The target was an MxaD family protein from Actinomycetes, possibly a single domain of it, and the binder was a 123-residue nanobody. The site lay along a helical stretch near the target's C-terminus and on the strands and loops beside it. Every structure and every effect on binding described here was computed, not measured.

Target sequence: MSGTQSYDVTAESSAPPAAVWALLLDARSWPVWSRVGSLEVAASQGLSADGRDEVGAVRAFRTGKTVTKERITALDPERRFAYEGVDVPVMLDYQASVDLCETPGGGTRIRWHGTYRVGKGSAWIFRWYLRRFMRDMATGLAGHAGGPVRRP

Starting nanobody: QVQLVESGGGLVQAGGSLRLSCAASGRIDDSTLLAWFRQAPGKEREFVAAVDWEGDTYYADSVKGRFTISRDNAKNTVFLQMNSLKPEDTAVYYCAAFDFSLSYDFYDFYIYWGQGTQVTVSS

Co-folded model of the target and the binder:
Amino acid sequence: MSGTQSYDVTAESSAPPAAVWALLLDARSWPVWSRVGSLEVAASQGLSADGRDEVGAVRAFRTGKTVTKERITALDPERRFAYEGVDVPVMLDYQASVDLCETPGGGTRIRWHGTYRVGKGSAWIFRWYLRRFMRDMATGLAGHAGGPVRRP
Amino acid sequence: QVQLVESGGGLVQAGGSLRLSCAASGRIDDSTLLAWFRQAPGKEREFVAAVDWEGDTYYADSVKGRFTISRDNAKNTVFLQMNSLKPEDTAVYYCAAFDFSLSYDFYDFYIYWGQGTQVTVSS
Repeated sequence: MSGTQSYDVTAESSAPPAAVWALLLDARSWPVWSRVGSLEVAASQGLSADGRDEVGAVRAFRTGKTVTKERITALDPERRFAYEGVDVPVMLDYQASVDLCETPGGGTRIRWHGTYRVGKGSAWIFRWYLRRFMRDMATGLAGHAGGPVRRP
Repeated sequence: QVQLVESGGGLVQAGGSLRLSCAASGRIDDSTLLAWFRQAPGKEREFVAAVDWEGDTYYADSVKGRFTISRDNAKNTVFLQMNSLKPEDTAVYYCAAFDFSLSYDFYDFYIYWGQGTQVTVSS
């Protein structure tokens, strides 16, 4: 196994922190604004009925053929959304945080960062892949929160 | 589709230098990782170096400090500067493109390969 690897990406949204926060709490919204393909409800645990997931909820997301499960570990309203990997292919000891900070113009600066371990032979390509994947997650969140509201 | 054409291979004495070039054409964007691999006779193809769209680089331990990968995004060209060459660097060098644009699944990507260029390092 590799030593601890990390990613740390940022994006900026014109939306206020409350709007960004609501999207993070709503597991059903994640496939809409991110590269995650779908929410696997049957493999998830403890999801809220009203899109306001709480600490302990386990979300299962499918991307292509891969399903990942992640548990919410800490919520600081409109400031920090933290989670850990429960069943994440390739990665061990995955922990992540989405930190929100209001910008002077009333928008949100999003910092999405995490740590993980991965097999030594695949560390270089996985690090490249995950940094790119997470950059797209952060920019998707920022853009969707700040863009025109479109109903499904 | 991505097409890759390598050039710059040849015969060099140990301790010498060579610069390989790879011209890439087709759909190349920020989802494409460009890399060099090599294959010596009787051995499996092995990773040498990679560079992403932002210019971040990745190297096999066996070449760190001796080889430098770079890319020119405007020309879709990737380079491998090989210094302090050793006889064990003798191989066919392949340019490769890893394309994750279709699914974002780590296990579901396309690899495009060039035809290779021979590097021979004499003792």

Residues are numbered sequentially along each chain, with no antibody numbering scheme. The target's helical stretch presented nonpolar and aromatic side chains (W124, I125, F126, W128, Y129, F133) among charged ones (R127, R131, R132, R135, D136). Next to it lay the strand residues T63, T66 and T68 and the loop residues R35, G64, K65, V88, P89 and V90. Substitutions always refer to the binder, and each mutant was built on the best design so far and compared with it.

For the mutant combining D52→L, D56→G, Y104→D and Y107→R, the predicted result was a loss of binding relative to the starting design. D52 and D56 in CDR2 had both formed salt bridges with target R131. In CDR3, Y104 had hydrogen-bonded to target R35 and D136, and Y107 had rested on target V90. The mutant could not be placed reliably, so its new contacts were unknown. Removing both partners of R131 and putting charges in place of two rings were all plausible costs.

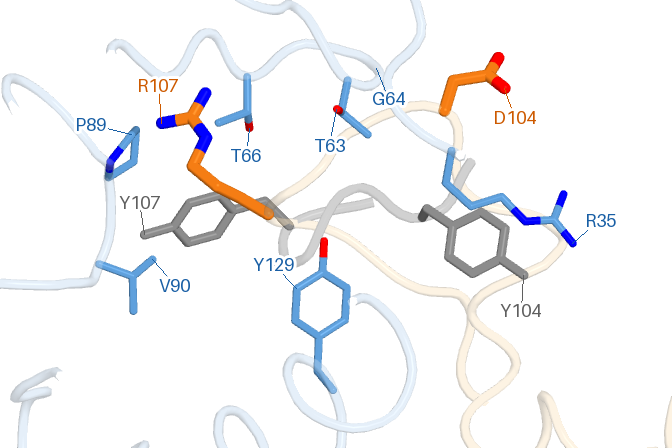
Y104→D and Y107→R, laid onto the earlier pose near target R35, V90 and Y129, with old side chains in gray, new ones in orange and target residues in blue. In every panel, a dashed line is a polar contact in that particular model; the description keeps to bonds found in a majority of the models.

As a result of D30→W, L33→F, A50→V and S103→Q, predicted affinity was lost. In CDR1, D30 had paired with target R135, while L33 had fitted against target W124, I125 and W128. A50 in CDR2 had also touched W124, and S103 in CDR3 had no steady partner. No dependable pose emerged. Larger side chains at both 33 and 50 may have crowded W124, although the lost salt bridge could also have mattered.

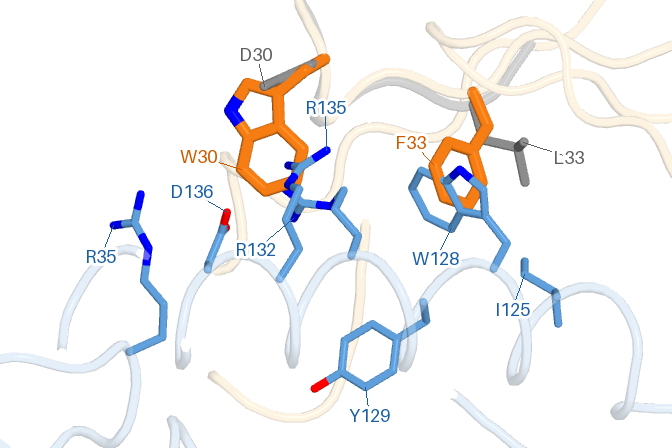
D30→W and L33→F, laid onto the earlier pose near target W128, R132 and R135.

The sequence containing S31→T, Y58→P, F98→L and D105→L was predicted to bind more loosely. S31 in CDR1 had only grazed the target, but Y58 in CDR2 had lain against target W124 and W128, and F98 in CDR3 against target I125. D105, also in CDR3, had hydrogen-bonded to target K65 and T66. With the mutant's position uncertain, no single cause could be picked out. Two rings were gone from the nonpolar patch, and proline may have disturbed the binder's strand.

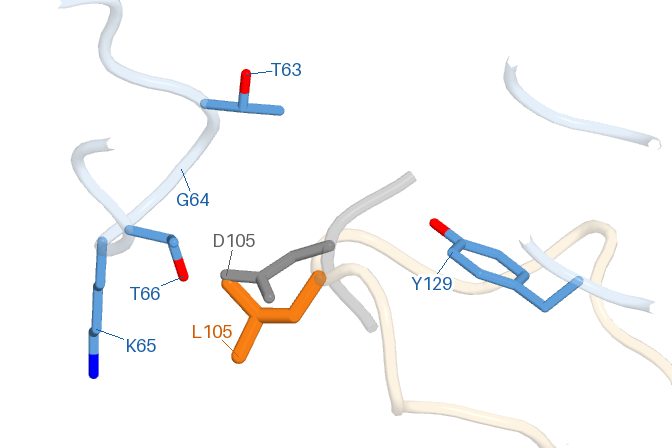
D105→L beside target T63, G64, K65, T66 and Y129.

When the binder carried L33→T, S103→A, Y104→L and D105→E, its computed affinity fell. Threonine offered less nonpolar surface to the target's tryptophans than L33 had, and leucine could not reproduce the hydrogen bonds of the Y104 hydroxyl. Glutamate kept the charge at 105 but lengthened its reach. These remained possible explanations only, since the model settled on no clear binding mode.

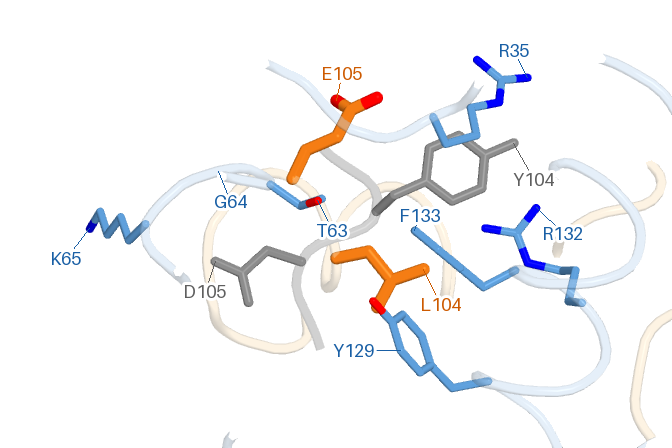
Y104→L and D105→E, laid onto the earlier pose near target R35, T63, K65 and Y129.

Taken together, D30→F, L33→F, F98→I and Y104→S appeared in the prediction to disfavor binding. The set removed the charge that paired with target R135 and reshaped both residues that met target I125 from positions 33 and 98. It also left a serine probably too short to reach target R35, F133 and D136 as Y104 had. Again there was no trustworthy pose from which to separate the effects.

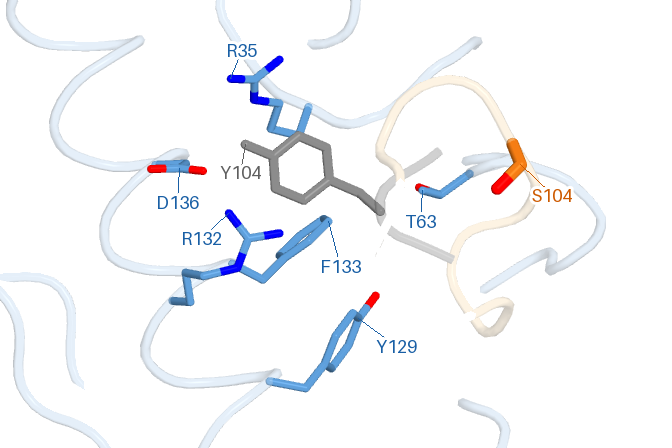
Y104→S, laid onto the earlier pose near target R35, F133 and D136.

The computed effect of D30→T, Y58→T, F100→R and D105→S on binding was unfavorable. F100 in CDR3 had sat among target I125, W128 and Y129, and arginine brought a positive charge to that nonpolar spot on an already arginine-rich face. The mutant also gave up two acidic groups and the ring at 58. Any of these may have contributed, as its docking was unresolved. The starting design remained the best design so far.

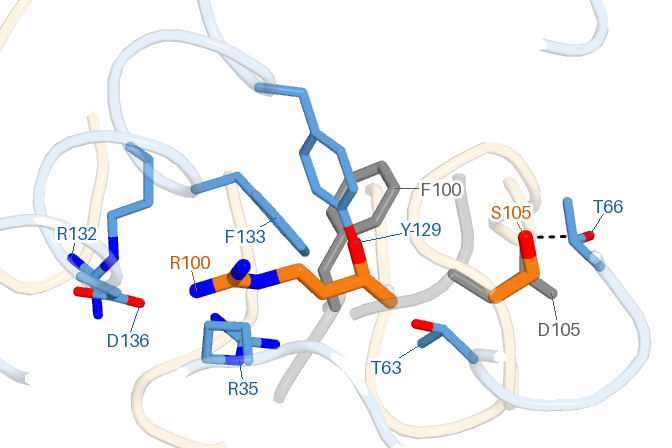
F100→R and D105→S, with target R35, T66, Y129, R132 and D136.

For S31→E, predicted binding was about level with the best design so far. Serine had just brushed target W128 and R132, whereas glutamate formed a salt bridge with R132. It also came close to the like-charged target D136, so attraction and repulsion may have cancelled. The substitution was not kept.

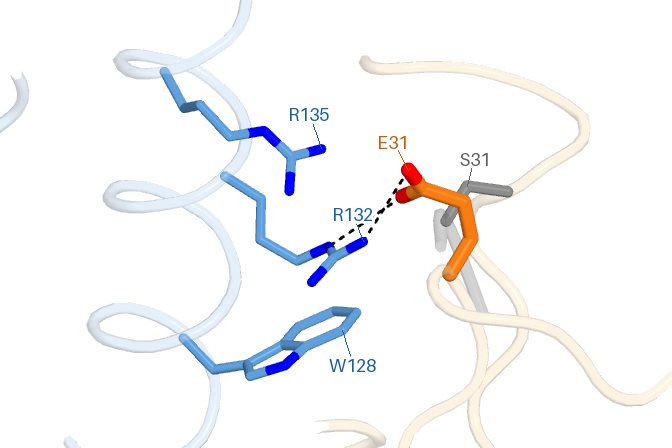
S31→E beside target W128, R132 and R135.

With D105→W, modelled affinity was neither clearly gained nor lost. The aspartate's hydrogen bonds to target K65 and T66 gave way to packing against target T66, F126, Y129 and F133. Meanwhile the neighboring binder Y104 lost its packing with target R35 and F133 and met T63 and G64 instead. This looked like an even trade of polar for nonpolar contact, and D105 stayed.

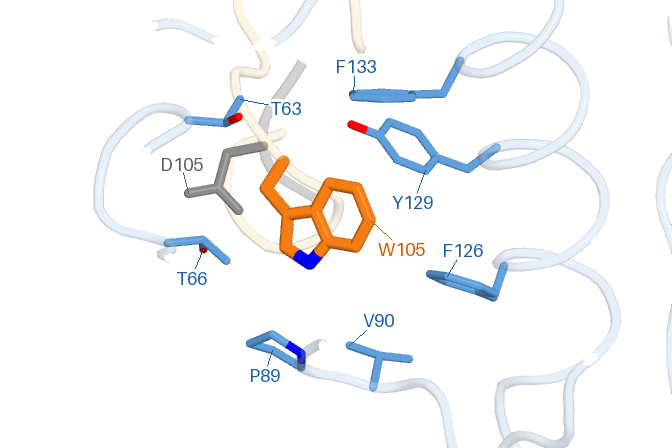
D105→W among target T63, T66, F126, Y129 and F133.

The sequence containing F106→I was predicted to bind more tightly, and it became the best design so far. This CDR3 phenylalanine had touched target V90, I125, F126 and Y129, with a backbone hydrogen bond to Y129. Isoleucine retained only the packing against F126 and Y129. It was still nonpolar, as those rings would favor, but the contacts did not explain the gain.

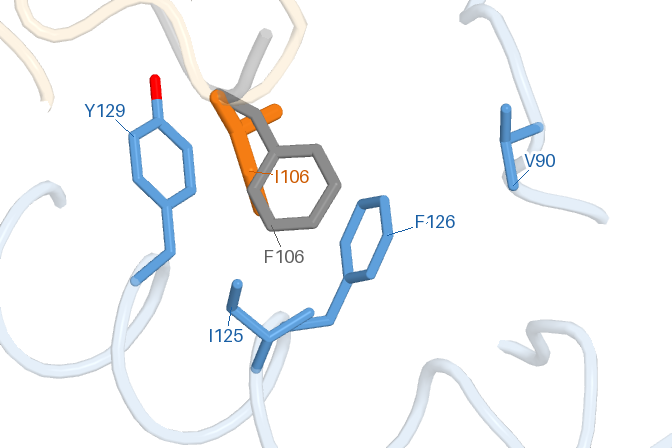
F106→I with target V90, I125, F126 and Y129.

Once the binder also carried F100→Y, its predicted affinity rose, and the substitution was carried forward. In the preceding design, phenylalanine had touched only target I125 and W128. Tyrosine lay against target R35, W128, Y129, R132, F133 and D136, and hydrogen-bonded to R35, D136 and the backbone of R132 and F133. The added hydroxyl seemed to suit a place where aromatic walls met polar groups.

The surrounding contacts shifted too. Binder Y104 gave up its hydrogen bond to target R35, while the backbone of binder S103 gained one. Binder E54 formed a salt bridge with target R132, and target W128 exchanged its packing with binder D52 and Y58 for contact with F98.

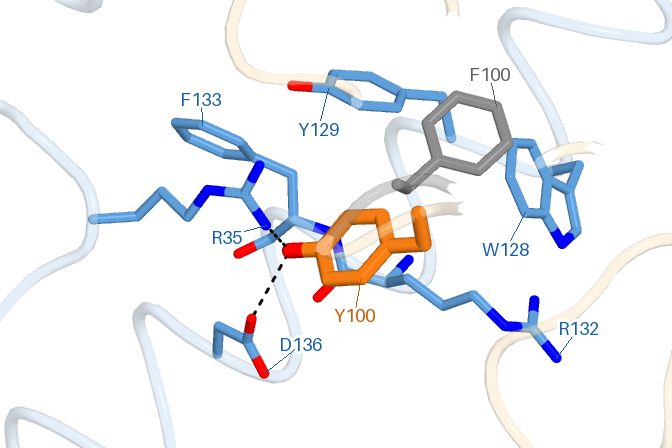
F100→Y among target R35, W128, Y129, R132, F133 and D136, with the old binder laid onto the new pose.

As a group, S31→G, I106→F, Y107→I and Y110→K appeared to favor binding in the model, and all four were kept. The restored F106 reached target T68, V88, P89 and V90 as well as F126 and Y129. At 107, tyrosine had touched target T66, P89 and V90, while isoleucine met only V90. Position 31 stayed at the fringe, and 110 in CDR3 had no steady contact before or after.

A smaller neighbor may have given the F106 ring room against the target's loop, which would fit phenylalanine having been bettered earlier beside Y107. None of the four substitutions was tested alone, however.

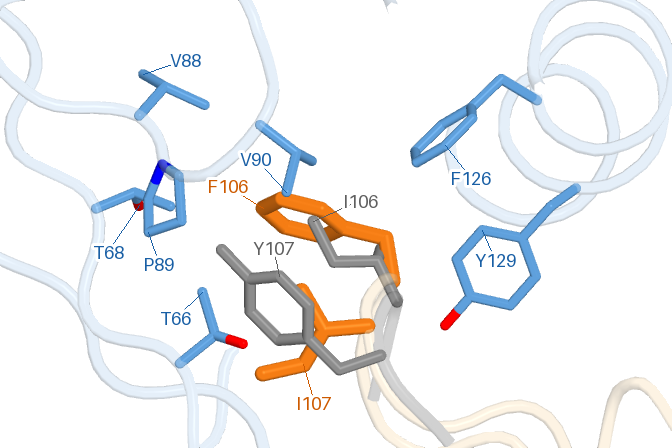
I106→F and Y107→I near target T68, V88, P89, V90, F126 and Y129.

The predicted effect of Y104→Q on binding was strongly unfavorable. By now Y104 made only glancing contact with target R35, T63, G64 and Y129, and glutamine skimmed just T63 and G64. Such small direct changes hardly accounted for the drop. However, binder S103 lost its backbone hydrogen bond to target Y129, F106 lost target F126, and the contacts of D105 rearranged. The tyrosine may therefore have been supporting the shape of CDR3.

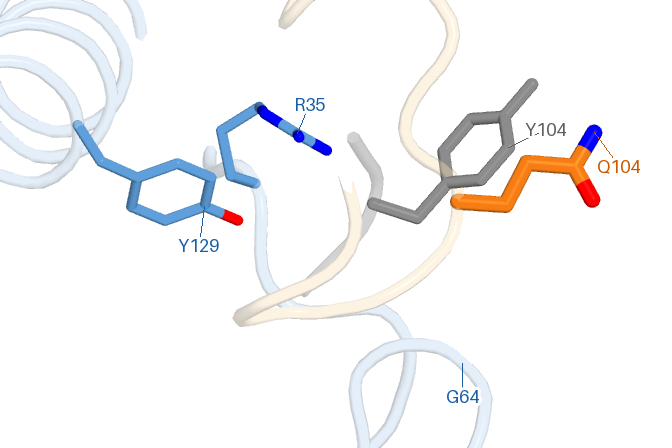
Y104→Q near target R35, G64 and Y129.

For L33→R, the computed result was a large loss of binding relative to the best design so far. Leucine had nestled against target W124 and W128, and the arginine mutant could not be docked with any certainty. A long, charged side chain probably fitted poorly there, with target arginines nearby. The earlier mutants with phenylalanine or threonine at 33 had also lost ground, though alongside other substitutions.

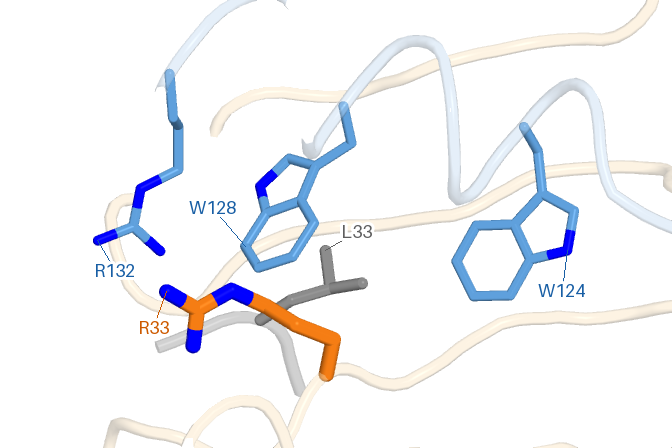
L33→R beside target W124, W128 and R132.

As a result of G31→S, Y100→F, I107→F and I111→V, much of the predicted affinity was lost. Without its hydroxyl, residue 100 no longer bonded to target R35 and D136 and lay against I125, W128 and Y129. Binder Y104 regained its bond to R35, but S103 lost its backbone bonds to R35 and Y129. F107 added contact with target P89, while positions 31 and 111 stayed peripheral. The reversal at 100 was the likeliest cause, given the earlier gain from F100→Y alone, though a ring at 107 may have contributed.

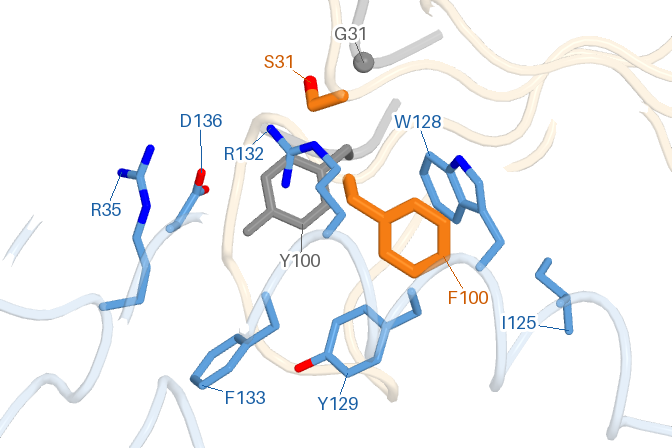
Y100→F and G31→S, with target R35, I125, W128, Y129, R132 and D136.

The sequence containing T32→Y was predicted to bind more loosely. This CDR1 threonine had no steady target contact, and tyrosine made only a faint one with target W128. Elsewhere, binder D105 exchanged packing on target T66 for G64. The contacts offered no clear reason for the loss.

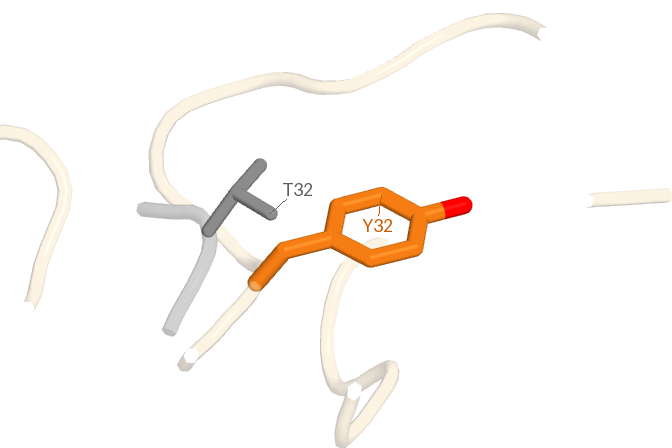
T32→Y, with no target residue close enough to be drawn.

When the binder carried Y104→F, F106→M, I107→L and D108→N, its modelled affinity fell sharply. F104 moved against target R35, R132 and F133, while binder Y100 lost its hold on R35 and F133, suggesting that the two rings competed for one spot. M106 kept target F126 and Y129 but traded T68, V88, P89 and V90 for T66 and M91. L107 added contact with T66, and neutral N108 lost the salt bridge that D108 had made with target K65. The loss could not be assigned to any one of these.

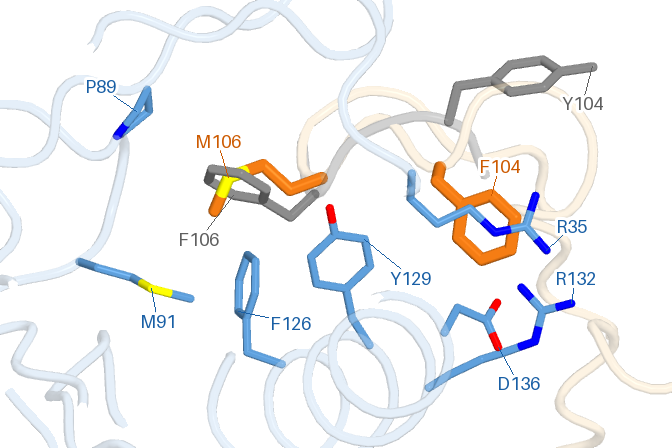
F106→M and Y104→F, with target R35, P89, M91, F126, Y129 and R132.

The best design overall was the mutant that introduced S31→G, I106→F, Y107→I and Y110→K. Its net changes from the start were S31→G, F100→Y, Y107→I and Y110→K. It was predicted to bind far better than the starting nanobody, and its interface was modelled with confidence.

Final nanobody: QVQLVESGGGLVQAGGSLRLSCAASGRIDDGTLLAWFRQAPGKEREFVAAVDWEGDTYYADSVKGRFTISRDNAKNTVFLQMNSLKPEDTAVYYCAAFDYSLSYDFIDFKIYWGQGTQVTVSS

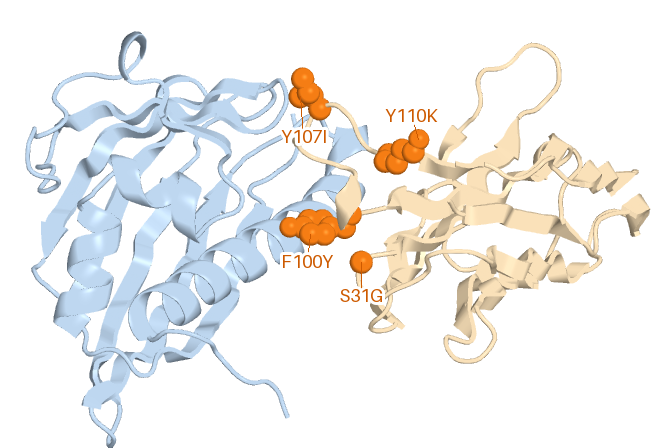
The whole final complex, with the target in pale blue, the binder in pale orange and side chains that differ from the start as orange spheres.

The predictions favored a binder that covered the target's aromatic helix with nonpolar side chains and met the surrounding positive charges with acids. Binder L33, F37, F47, A50, Y58 and F98 surrounded target W124, and F109 lay against I125 and Y129. D52 and D56 paired with target R131, E54 with R132 and R135, and D108 with K65, although these pairs were not tested singly. The best-supported preference was tyrosine at 100, with its ring among the target's aromatics and its hydroxyl available to R35 and D136. Position 106 suited a nonpolar side chain against target F126 and Y129, in the best design a phenylalanine that also reached V88 to V90, with isoleucine beside it at 107.

The predictions also favored keeping leucine at 33 and tyrosine at 104, even where the latter made little direct contact. Glutamate at 31 and tryptophan at 105 were tolerated without benefit. The things to avoid were arginine at 33, glutamine at 104, tyrosine at 32, loss of the hydroxyl at 100, and replacing several established nonpolar contacts and charge pairs at once.